The target is a DUF3793 family protein from Roseburia.

Target sequence: MSQEVYEMITRLDRERIETHLVVQCAPMISGMKVSNLLNVEKKLAPQMKQVLERSGISYYLLLESEDKATFLVYREDGLKAYLMQDRVCQSMKSFGYESLDLSDVLSRFQKRYADCMEQIAEFPHEMGLLLGYPVEDVEGFIENKGHNYLYAGYWKVYGHVEEKKALFNRYEEARKVLIQLLASGRSVSEMAACYA

Starting antibody Fv, numbered sequentially along each chain: VH: EVQLLESGGGVVQPGGSLRLSCAASGFTFKYSTMNWVRQAPGRGLEWVSAIEAGDSYTYYADSVKGRFTISRDNSKNTLYLQMNSLRAEDTAVYYCAKEKHYGYPFVSAFYIDYWGQGTLVTVSS VL: DIVMTQSPLSLPVTPGEPASISCRSSQSLLGDQGLVGLDWYLQKPGQSPQLLIYLEWDRFSGVPDRFSGSGSGTDFTLKISRVEAEDVGVYYCMQSLQTPYTFGQGTRLEIK

Here is the predicted structure of the unmutated complex.
């Protein structure tokens, strides 16, 4: 995230769920990524649900604490289609996913995510696939134990560096645009319709 | 819950050696990156060393490189710091500290969520 | 190494009043994915450090909502909206962006 974008974010109202959505989920809202994680205070969850449902965007609770919650936020058809790509499907099966029905995938992932966050299980590397990261970078990360990456941006890159740098620049530009639209009074549902 | 219990501190002469241990419980030790942080008397906190979960990658502050060795025994849930060629400036309380990654191990984001009680190392002539 | 500079180093406060502690880094702490590698710790008298705020503004579990964090790239602030007697101790900022991880000098908060 650039210093310019960071300064823009500091001017936004943190009690408004749409601030967190544009900051954390801009690539997904702008249609460039199938999903993002969203970390919010639980008091904002009712607002989140209302905004996402109006926007045609799906969400799934991964972990909840006393005052915070983590959601996978996603475009359902896009995530389903991504999981059906041959290489993605093969990689998911290597993580022990026999069914790639989305509800089964999300339920199993939720448990694995929670166990990891409680530090009683290994990190579930299929998270990278559910976040729409390329298989080569997920597998590269596993093989190299998170080291020897060629570039680090929205994720650690293990191949096709110039393509991914360009993509990361597009993510940052989309974030700038969405923040500006929010500051000018546009809603996330309006933004999502524009990129739908 | 999470507990980190340091031991092995004491008084040692300059040039001497000492081995610190940290017994961990309340979490799966082998899945956590572990750190040593020290605090000289009347001074602030100084990070010393880290060892990654599940492998042998280690990191050191410049002030201790070549003299200190961090290690772990996952079967005993124990973190170690071997301190050699000790100097007066190594006098400090040494804390064992547990890392937590912020949801994305593919990016560099973490914080120390739990600290031990500390063990005092005094290097005096 | 990233140098972390805190001010003030000593902060006497009347109970019930707000307090503000500043931390400045020698370079940007903006990390990947919009995460800011700046954490705040409190060391109460005779105790180990405890986490208050991580990644610039997130409160750790059990930390009262009178504590809040903010920042502007290289300048960060910890605010306590109403100081209580239990808030006495030394506050440290730490950068967690890159090794070696580095701390500010500490700010001693005392009740006057």
């Amino acid at each position: 995230m650039s210093q310019e974008v960071y300064e823009m974010i500091t001017r936004l109202d943190r009690e408004r769920i749409e601030t967190h959505l544009v900051v954390q989920c801009a690539p997904m809202i702008s249609g460039m990524k199938v999903s993002n994680l969203l970390n919010v205070e639980k008091k904002l969850a009712p607002q989140m649900k209302q905004v996402l449902e109006r926007s045609g965007i799906s969400y799934y609770l991964l972990l909840e604490s006393e005052d915070k919650a983590t959601f996978l936020v996603y475009r359902e058809d896009g995530l389903k289609a991504y999981l059906m790509q041959d290489r993605v499907c093969q990689s998911m099966k290597s993580f022990g996913y026999e069914s790639l029905d989305l509800s089964d995938v999300l339920s199993r992932f939720q448990k694995r995510y929670a166990d990891c966050m409680e530090q009683i299980a290994e990190f579930p590397h299929e998270m990278g696939l559910l976040l729409g990261y390329p298989v080569e970078d997920v597998e590269g990360f596993i093989e190299n134990k998170g080291h020897n990456y060629l570039y680090a941006g929205y994720w650690k890159v293990y191949g096709h560096v110039e393509e991914k740098k360009a993509l990361f620049n597009r993510y940052e530009e989309a974030r700038k645009v969405l923040i500006q639209l929010l500051a000018s009074g546009r809603s996330v549902s309006e933004m999502a319709a524009c990129y739908a | 819950e999470v507990q980190l219990l340091e031991s092995g501190g004491g008084v040692v002469q300059p040039g001497g050696s000492l081995r610190l241990s940290c017994a961990a419980s309340g979490f799966t030790f082998k899945y956590s990156t572990m750190n040593w942080v020290r605090q000289a008397p009347g001074r602030g906190l100084e990070w010393v060393s880290a060892i990654e979960a599940g492998d042998s990658y280690t990191y050191y502050a410049d002030s201790v490189k070549g003299r200190f060795t961090i290690s772990r025994d996952n079967s005993k849930n124990t973190l170690y710091l071997q301190m050699n060629s000790l100097r007066a400036e190594d006098t400090a309380v040494y804390y064992c500290a547990k890392e937590k990654h912020y949801g994305y191990p593919f990016v560099s984001a973490f914080y120390i969520d739990y600290w031990g009680q500390g063990t005092l190392v005094t290097v005096s002539s | 190494d990233i140098v972390m500079t805190q001010s003030p180093l000593s902060l006497p406060v009347t109970p019930g009043e707000p307090a503000s502690i500043s931390c400045r880094s020698s370079q940007s702490l903006l990390g990947d994915q919009g995460l800011v590698g700046l954490d705040w710790y409190l060391q109460k008298p005779g105790q180990s450090p405890q986490l208050l705020i991580y990644l610039e503004w997130d409160r750790f579990s059990g930390v009262p909502d009178r504590f809040s964090g903010s920042g502007s790239g290289t300048d960060f602030t910890l605010k306590i909206s109403r100081v209580e007697a239990e808030d006495v101790g030394v506050y440290y900022c730490m950068q967690s962006l890159q090794t070696p991880y580095t701390f500010g000098q500490g700010t001693r908060l005392e009740i006057k």

All structures and effects described here come from computation, not from experiment.

## Trial 1: Heavy Ser32Ala

In the starting design, the first baseline, heavy Ser32 of CDR-H1 hydrogen-bonds to target Gln119. Ser32Ala is favored by the calculation and becomes the baseline. Alanine only grazes Gln119, and elsewhere light Arg59 loses its salt bridge to target Glu41. The hydroxyl appears dispensable, but these losses do not explain the improvement.

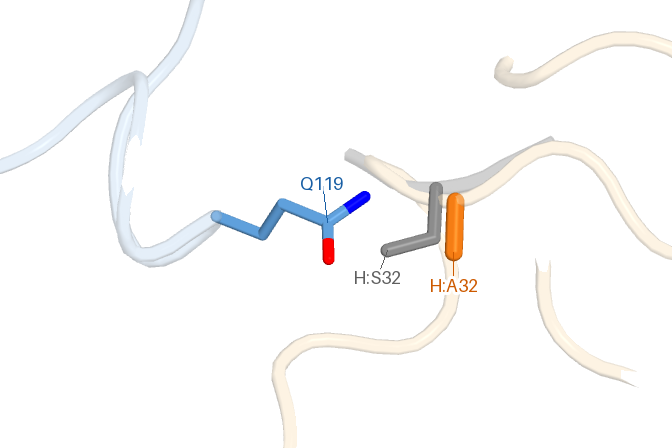
Heavy Ser32Ala beside target Gln119, with the old side chain gray, the new one orange and target residues blue. Only one of the repeated predictions is pictured each time, with dashes for its possible hydrogen bonds; the description keeps to bonds found in a majority of the models.

## Trial 2: Heavy Tyr104Arg

Heavy Tyr104, in CDR-H3, packs against target Met127. Replacing it with arginine leaves predicted affinity about the same, and the baseline stands. Arg104 hydrogen-bonds to target Gln24 and rests against Leu37, while heavy Pro105 picks up target Met127 and Leu131. The neighboring proline may compensate for the missing ring.

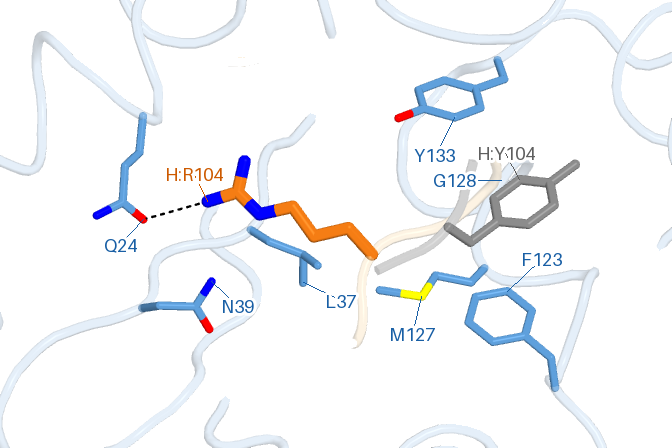
Heavy Tyr104Arg with target Gln24, Leu37 and Met127.

## Trial 3: Heavy Tyr104Leu + light Asp58Asn

Heavy Tyr104 lies against target Met127, and light Asp58 of CDR-L2 forms a salt bridge with target Lys68. The calculation is indifferent to the pair, which is not kept. Leu104 contacts target Leu37 and Met127, and Asn58 still touches Lys68 without the charge pairing. Neither ring nor salt bridge seems essential, although opposing effects could cancel.

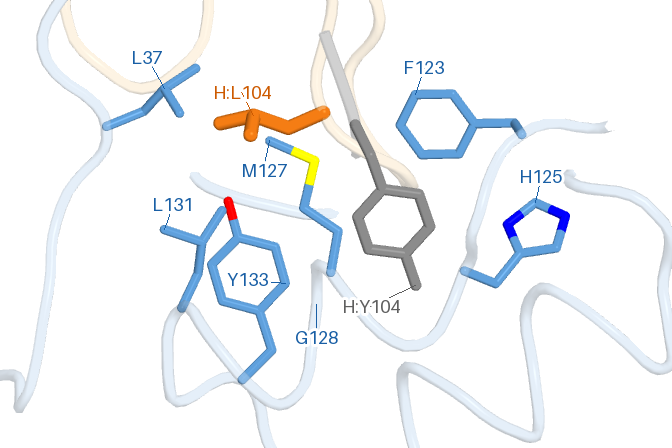
Heavy Tyr104Leu with target Leu37 and Met127.

## Trial 4: Heavy Tyr57Arg + light Leu30Ser

Heavy Tyr57 of CDR-H2 packs against target His147, while light Leu30 of CDR-L1 covers target Gln3 and Tyr6. The double mutant is a poorer predicted binder and is dropped. Arg57 keeps the His147 contact and adds a hydrogen bond, but Ser30 merely brushes target Met1 and Gly153. Lost leucine packing is a plausible cause, though the mutations are not separated here.

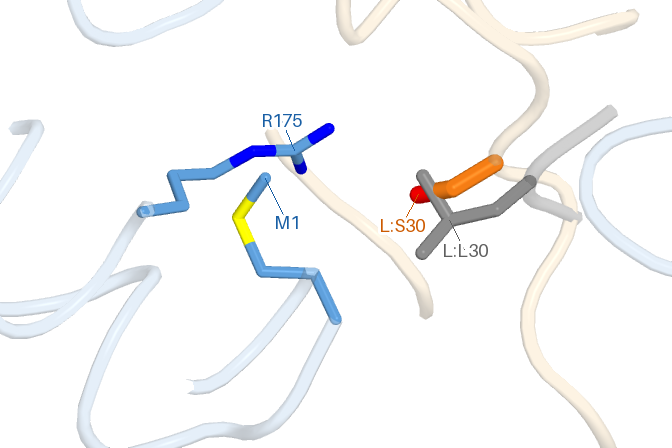
Light Leu30Ser near target Met1 and Arg175, with the old binder laid onto the new pose.

## Trial 5: Heavy Tyr104Phe

This mutation removes only the hydroxyl from heavy Tyr104, the ring that contacts target Met127. By the model, binding is about as likely as before, so the baseline is unchanged. Phe104 makes no lasting contact with the target. Together with the arginine and leucine results, this suggests that the tyrosine contributes little.

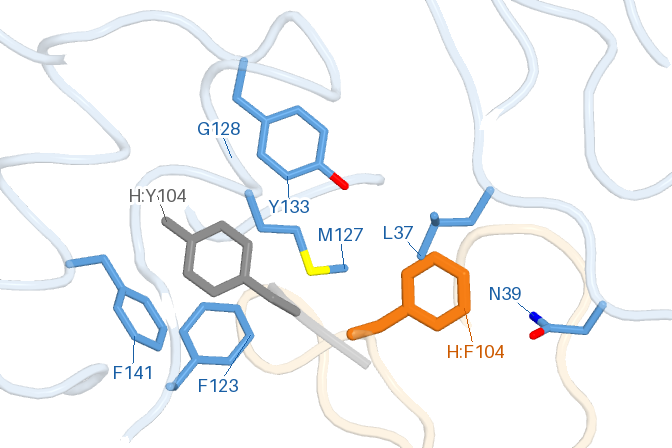
Heavy Tyr104Phe with target Phe123, Met127 and Tyr133.

## Trial 6: Heavy Tyr31Trp

Heavy Tyr31 of CDR-H1 lies along the target loop from Gln119 to Glu122. Tryptophan is neither favored nor disfavored by the calculation, and tyrosine stays. The larger ring packs only against target Ala121 and Glu122, while heavy Thr28 gains a backbone hydrogen bond with target Gln119. The loop appears to accept either aromatic without rewarding extra size.

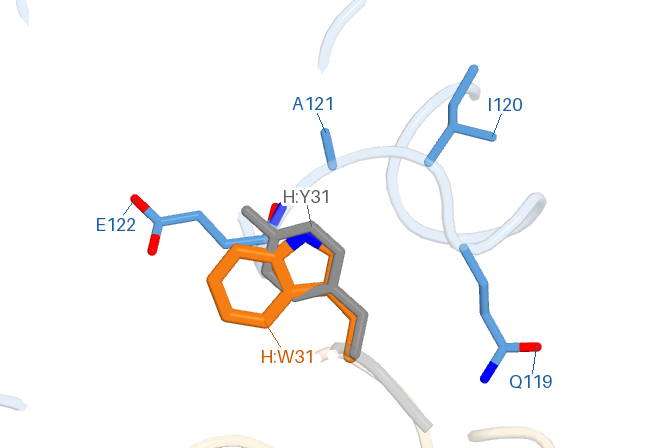
Heavy Tyr31Trp along target Gln119, Ile120, Ala121 and Glu122.

## Trial 7: Light Leu30His

Light Leu30, which packs against target Gln3 and Tyr6, now changes on its own. Histidine is expected to reduce affinity and is rejected. His30 instead contacts target Met1 and hydrogen-bonds to Arg175. Both polar replacements, serine and histidine, abandon Gln3 and Tyr6, which suggests that leucine's nonpolar fit against this helix is worth more than a hydrogen bond elsewhere.

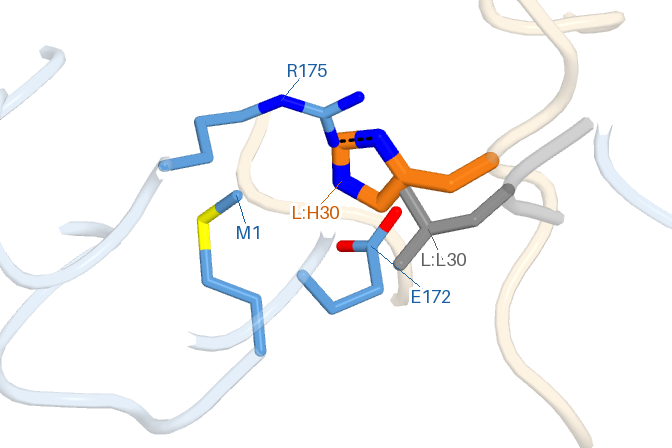
Light Leu30His with target Met1, Glu172 and Arg175, the old binder overlaid on the new pose.

## Trial 8: Light Gly34Leu

Light Gly34, in CDR-L1, has only marginal contact with target Met1, Val23 and Arg175. The leucine variant is more likely to bind, by the model, and becomes the baseline. Leu34 packs against target His20 and Val23. The pose shifts, and heavy Lys100 gains a salt bridge to target Glu118. Leucine probably buries helix surface that glycine cannot reach, although the repositioning may also contribute.

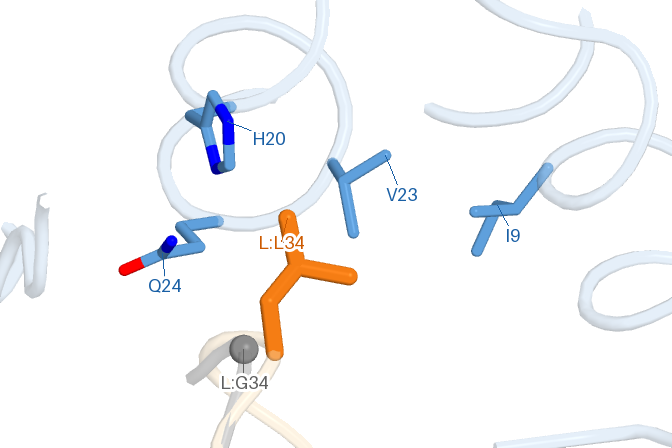
Light Gly34Leu with target Ile9, His20, Val23 and Gln24, the old binder overlaid on the new pose.

## Trial 9: Heavy Tyr31Lys + heavy Gly103Glu + light Arg59Ser

Heavy Tyr31 covers target Gln119 to Glu122, heavy Gly103 grazes target Met117, and light Arg59 skims target Glu66 and Asp67. The combination is strongly disfavored by the calculation and is discarded. The model finds no reliable placement for the antibody, so new contacts cannot be described. Losing the aromatic ring or putting a charge near methionine could be responsible, but no single mutation can be blamed.

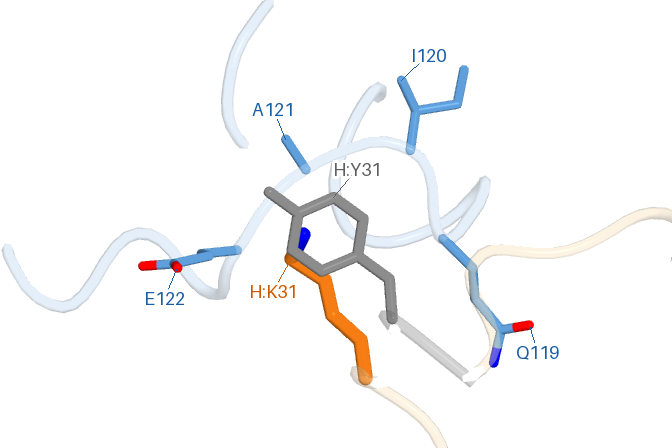
Heavy Tyr31Lys with target Gln119, Ile120, Ala121 and Glu122.

## Trial 10: Heavy Tyr104Asp + light Asp32Gly

In the current baseline, heavy Tyr104 packs against target Phe123, Met127 and Tyr133, while light Asp32 is only just in reach of target Met1 and Arg175. The pair is expected to enhance affinity greatly and is carried forward.

Asp104 keeps the Met127 contact and hydrogen-bonds to Tyr133, whereas Gly32 makes little contact. The pose shifts again, and heavy Phe106 gains target His125 and Gly128 while leaving Trp155. A short carboxylate may supply a well-placed acceptor that the earlier replacements at 104 lacked, and glycine may let CDR-L1 relax. The two effects cannot be separated.

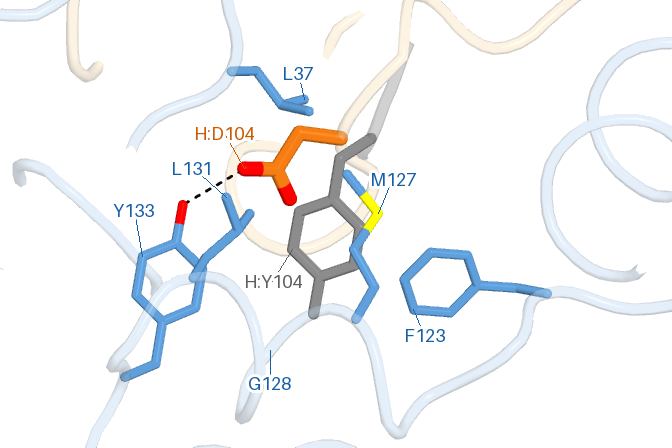
Heavy Tyr104Asp with target Phe123, Met127 and Tyr133.

## Trial 11: Heavy His101Pro + Gly103Leu + Phe106Tyr

All three mutations lie in CDR-H3. His101 grazes target Met117, and Gly103 lightly touches target Leu37, Tyr113, Met117 and Met127. Phe106 sits in a pocket of target Phe123, His125, Gly128, Tyr133, Val138 and Phe141, with a backbone hydrogen bond to Lys156. The triple mutant is a better predicted binder and becomes the baseline.

Pro101 packs against target Gln119, and Leu103 contacts target Asn39 while its backbone hydrogen-bonds to Tyr113. Tyr106 stays in the pocket, losing the Lys156 bond but gaining one to the His125 backbone. Heavy Pro105 also settles onto target Met117 and Met127. A stiffer, better-filled loop may explain the gain, which belongs to the three mutations jointly.

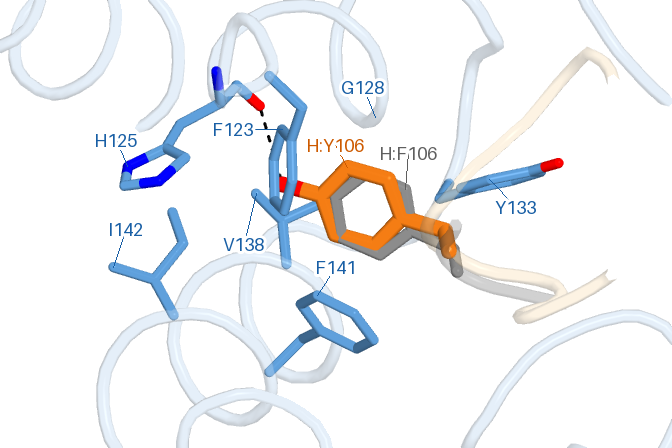
Heavy Phe106Tyr among target Phe123, His125, Tyr133, Val138 and Phe141.

## Trial 12: Heavy Thr28Ile + Lys100Tyr

Heavy Thr28 now barely reaches target Gln119 and Ile120, and heavy Lys100 is similarly peripheral to target Met117 and Gln119. By the model, this variant is far less likely to bind, and it is dropped. Ile28 packs against Ile120, but Tyr100 finds no stable partner. Heavy Pro101 loses target Gln119, and heavy Pro105 loses target Met117 and Met127. The cost may come from unseating CDR-H3, though either mutation could contribute.

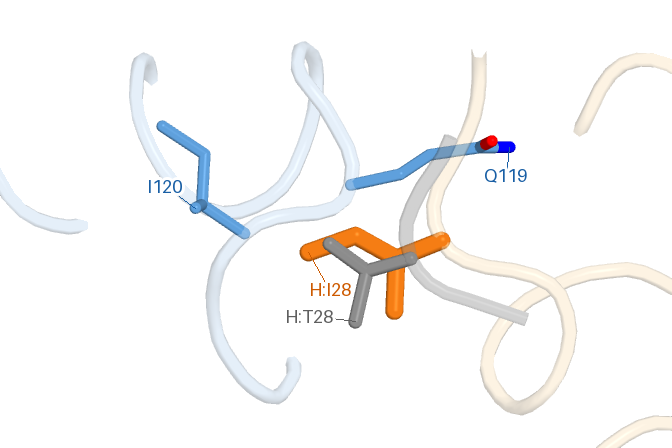
Heavy Thr28Ile beside target Gln119 and Ile120.

## Trial 13: Light Gln33Arg

Light Gln33 of CDR-L1 hydrogen-bonds to target Tyr133 and to the backbone of Tyr154, against which it also packs. Its own backbone bonds to target Arg175. Arginine is disfavored by the calculation, so glutamine remains. Arg33 loses all these contacts and only brushes target Met1. A compact amide can both donate and accept hydrogen bonds, whereas the longer, charged side chain only donates and probably fits poorly.

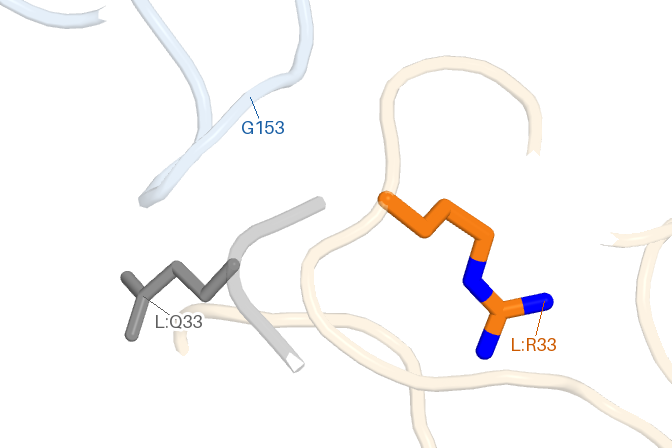
Light Gln33Arg near target Gly153, with the old binder laid onto the new pose.

## Trial 14: Heavy Tyr102Pro

Heavy Tyr102 of CDR-H3 has only a glancing contact with target Asn39. Proline makes a poorer predicted binder and is not adopted. Pro102 grazes target Met117, but heavy Glu99 loses its backbone hydrogen bond to target Gln119, and heavy Pro105 again leaves target Met117 and Met127. A second proline directly after heavy Pro101 probably distorts the loop, so even a residue with little contact can matter.

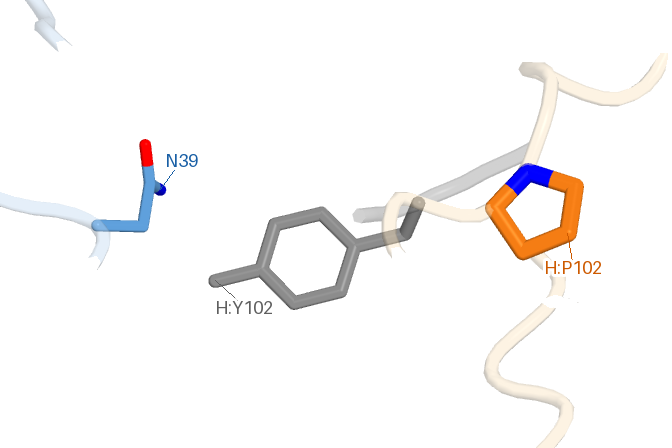
Heavy Tyr102Pro near target Asn39.

## Trial 15: Heavy Gly54Glu + Asp55Ser

Neither heavy Gly54 nor Asp55, both in CDR-H2, contacts the target consistently. Expected affinity is essentially unchanged, and the baseline is retained. Glu54 only approaches target Lys145, and Ser55 remains free. These positions seem too peripheral to make much difference.

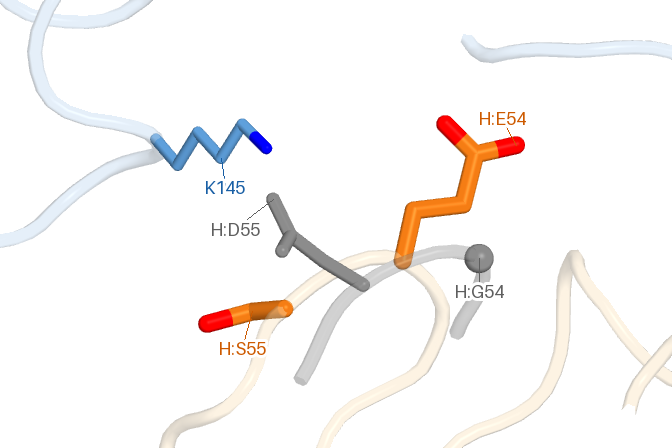
Heavy Gly54Glu + Asp55Ser near target Lys145.

## What the target wants from a binder

The best design is the baseline from trial 11, a far better predicted binder than the start, with a confidently modelled interface. It carries heavy Ser32Ala + His101Pro + Gly103Leu + Tyr104Asp + Phe106Tyr and light Asp32Gly + Gly34Leu.

Final sequence: VH: EVQLLESGGGVVQPGGSLRLSCAASGFTFKYATMNWVRQAPGRGLEWVSAIEAGDSYTYYADSVKGRFTISRDNSKNTLYLQMNSLRAEDTAVYYCAKEKPYLDPYVSAFYIDYWGQGTLVTVSS VL: DIVMTQSPLSLPVTPGEPASISCRSSQSLLGGQLLVGLDWYLQKPGQSPQLLIYLEWDRFSGVPDRFSGSGSGTDFTLKISRVEAEDVGVYYCMQSLQTPYTFGQGTRLEIK

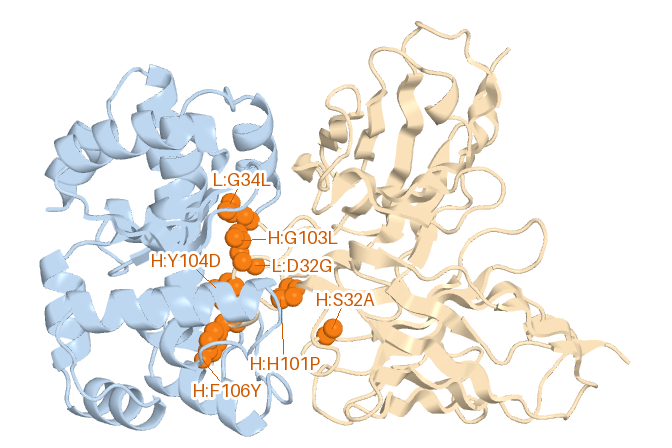
The final complex, with the target pale blue, the binder pale orange and side chains that differ from the start as orange spheres.

The predictions favor a CDR-H3 with an aromatic at heavy 106, filling the pocket of target Phe123, Tyr133, Val138 and Phe141, and with heavy Pro105 seated on target Met117 and Met127. Heavy 104 tolerates varied side chains, but the best design has a short acceptor there for target Tyr133. That aspartate, like heavy Pro101 and Leu103, is supported only in combination with other mutations. Along target Gln119 to Glu122, either tyrosine or tryptophan serves at heavy 31, and alanine is preferred to serine at heavy 32.

In the light chain, the calculation favors leucine at 30 against target Gln3 and Tyr6, leucine at 34 against target Val23, and glutamine at 33 for hydrogen bonds to target Tyr133 and Tyr154.

The predictions argue against polar replacements at light 30, arginine at light 33 and proline at heavy 102, as well as the combinations in trials 9 and 12. Above all, they discourage changes that pull CDR-H3 away from target Met117, Gln119 and Met127, even when a new contact appears elsewhere.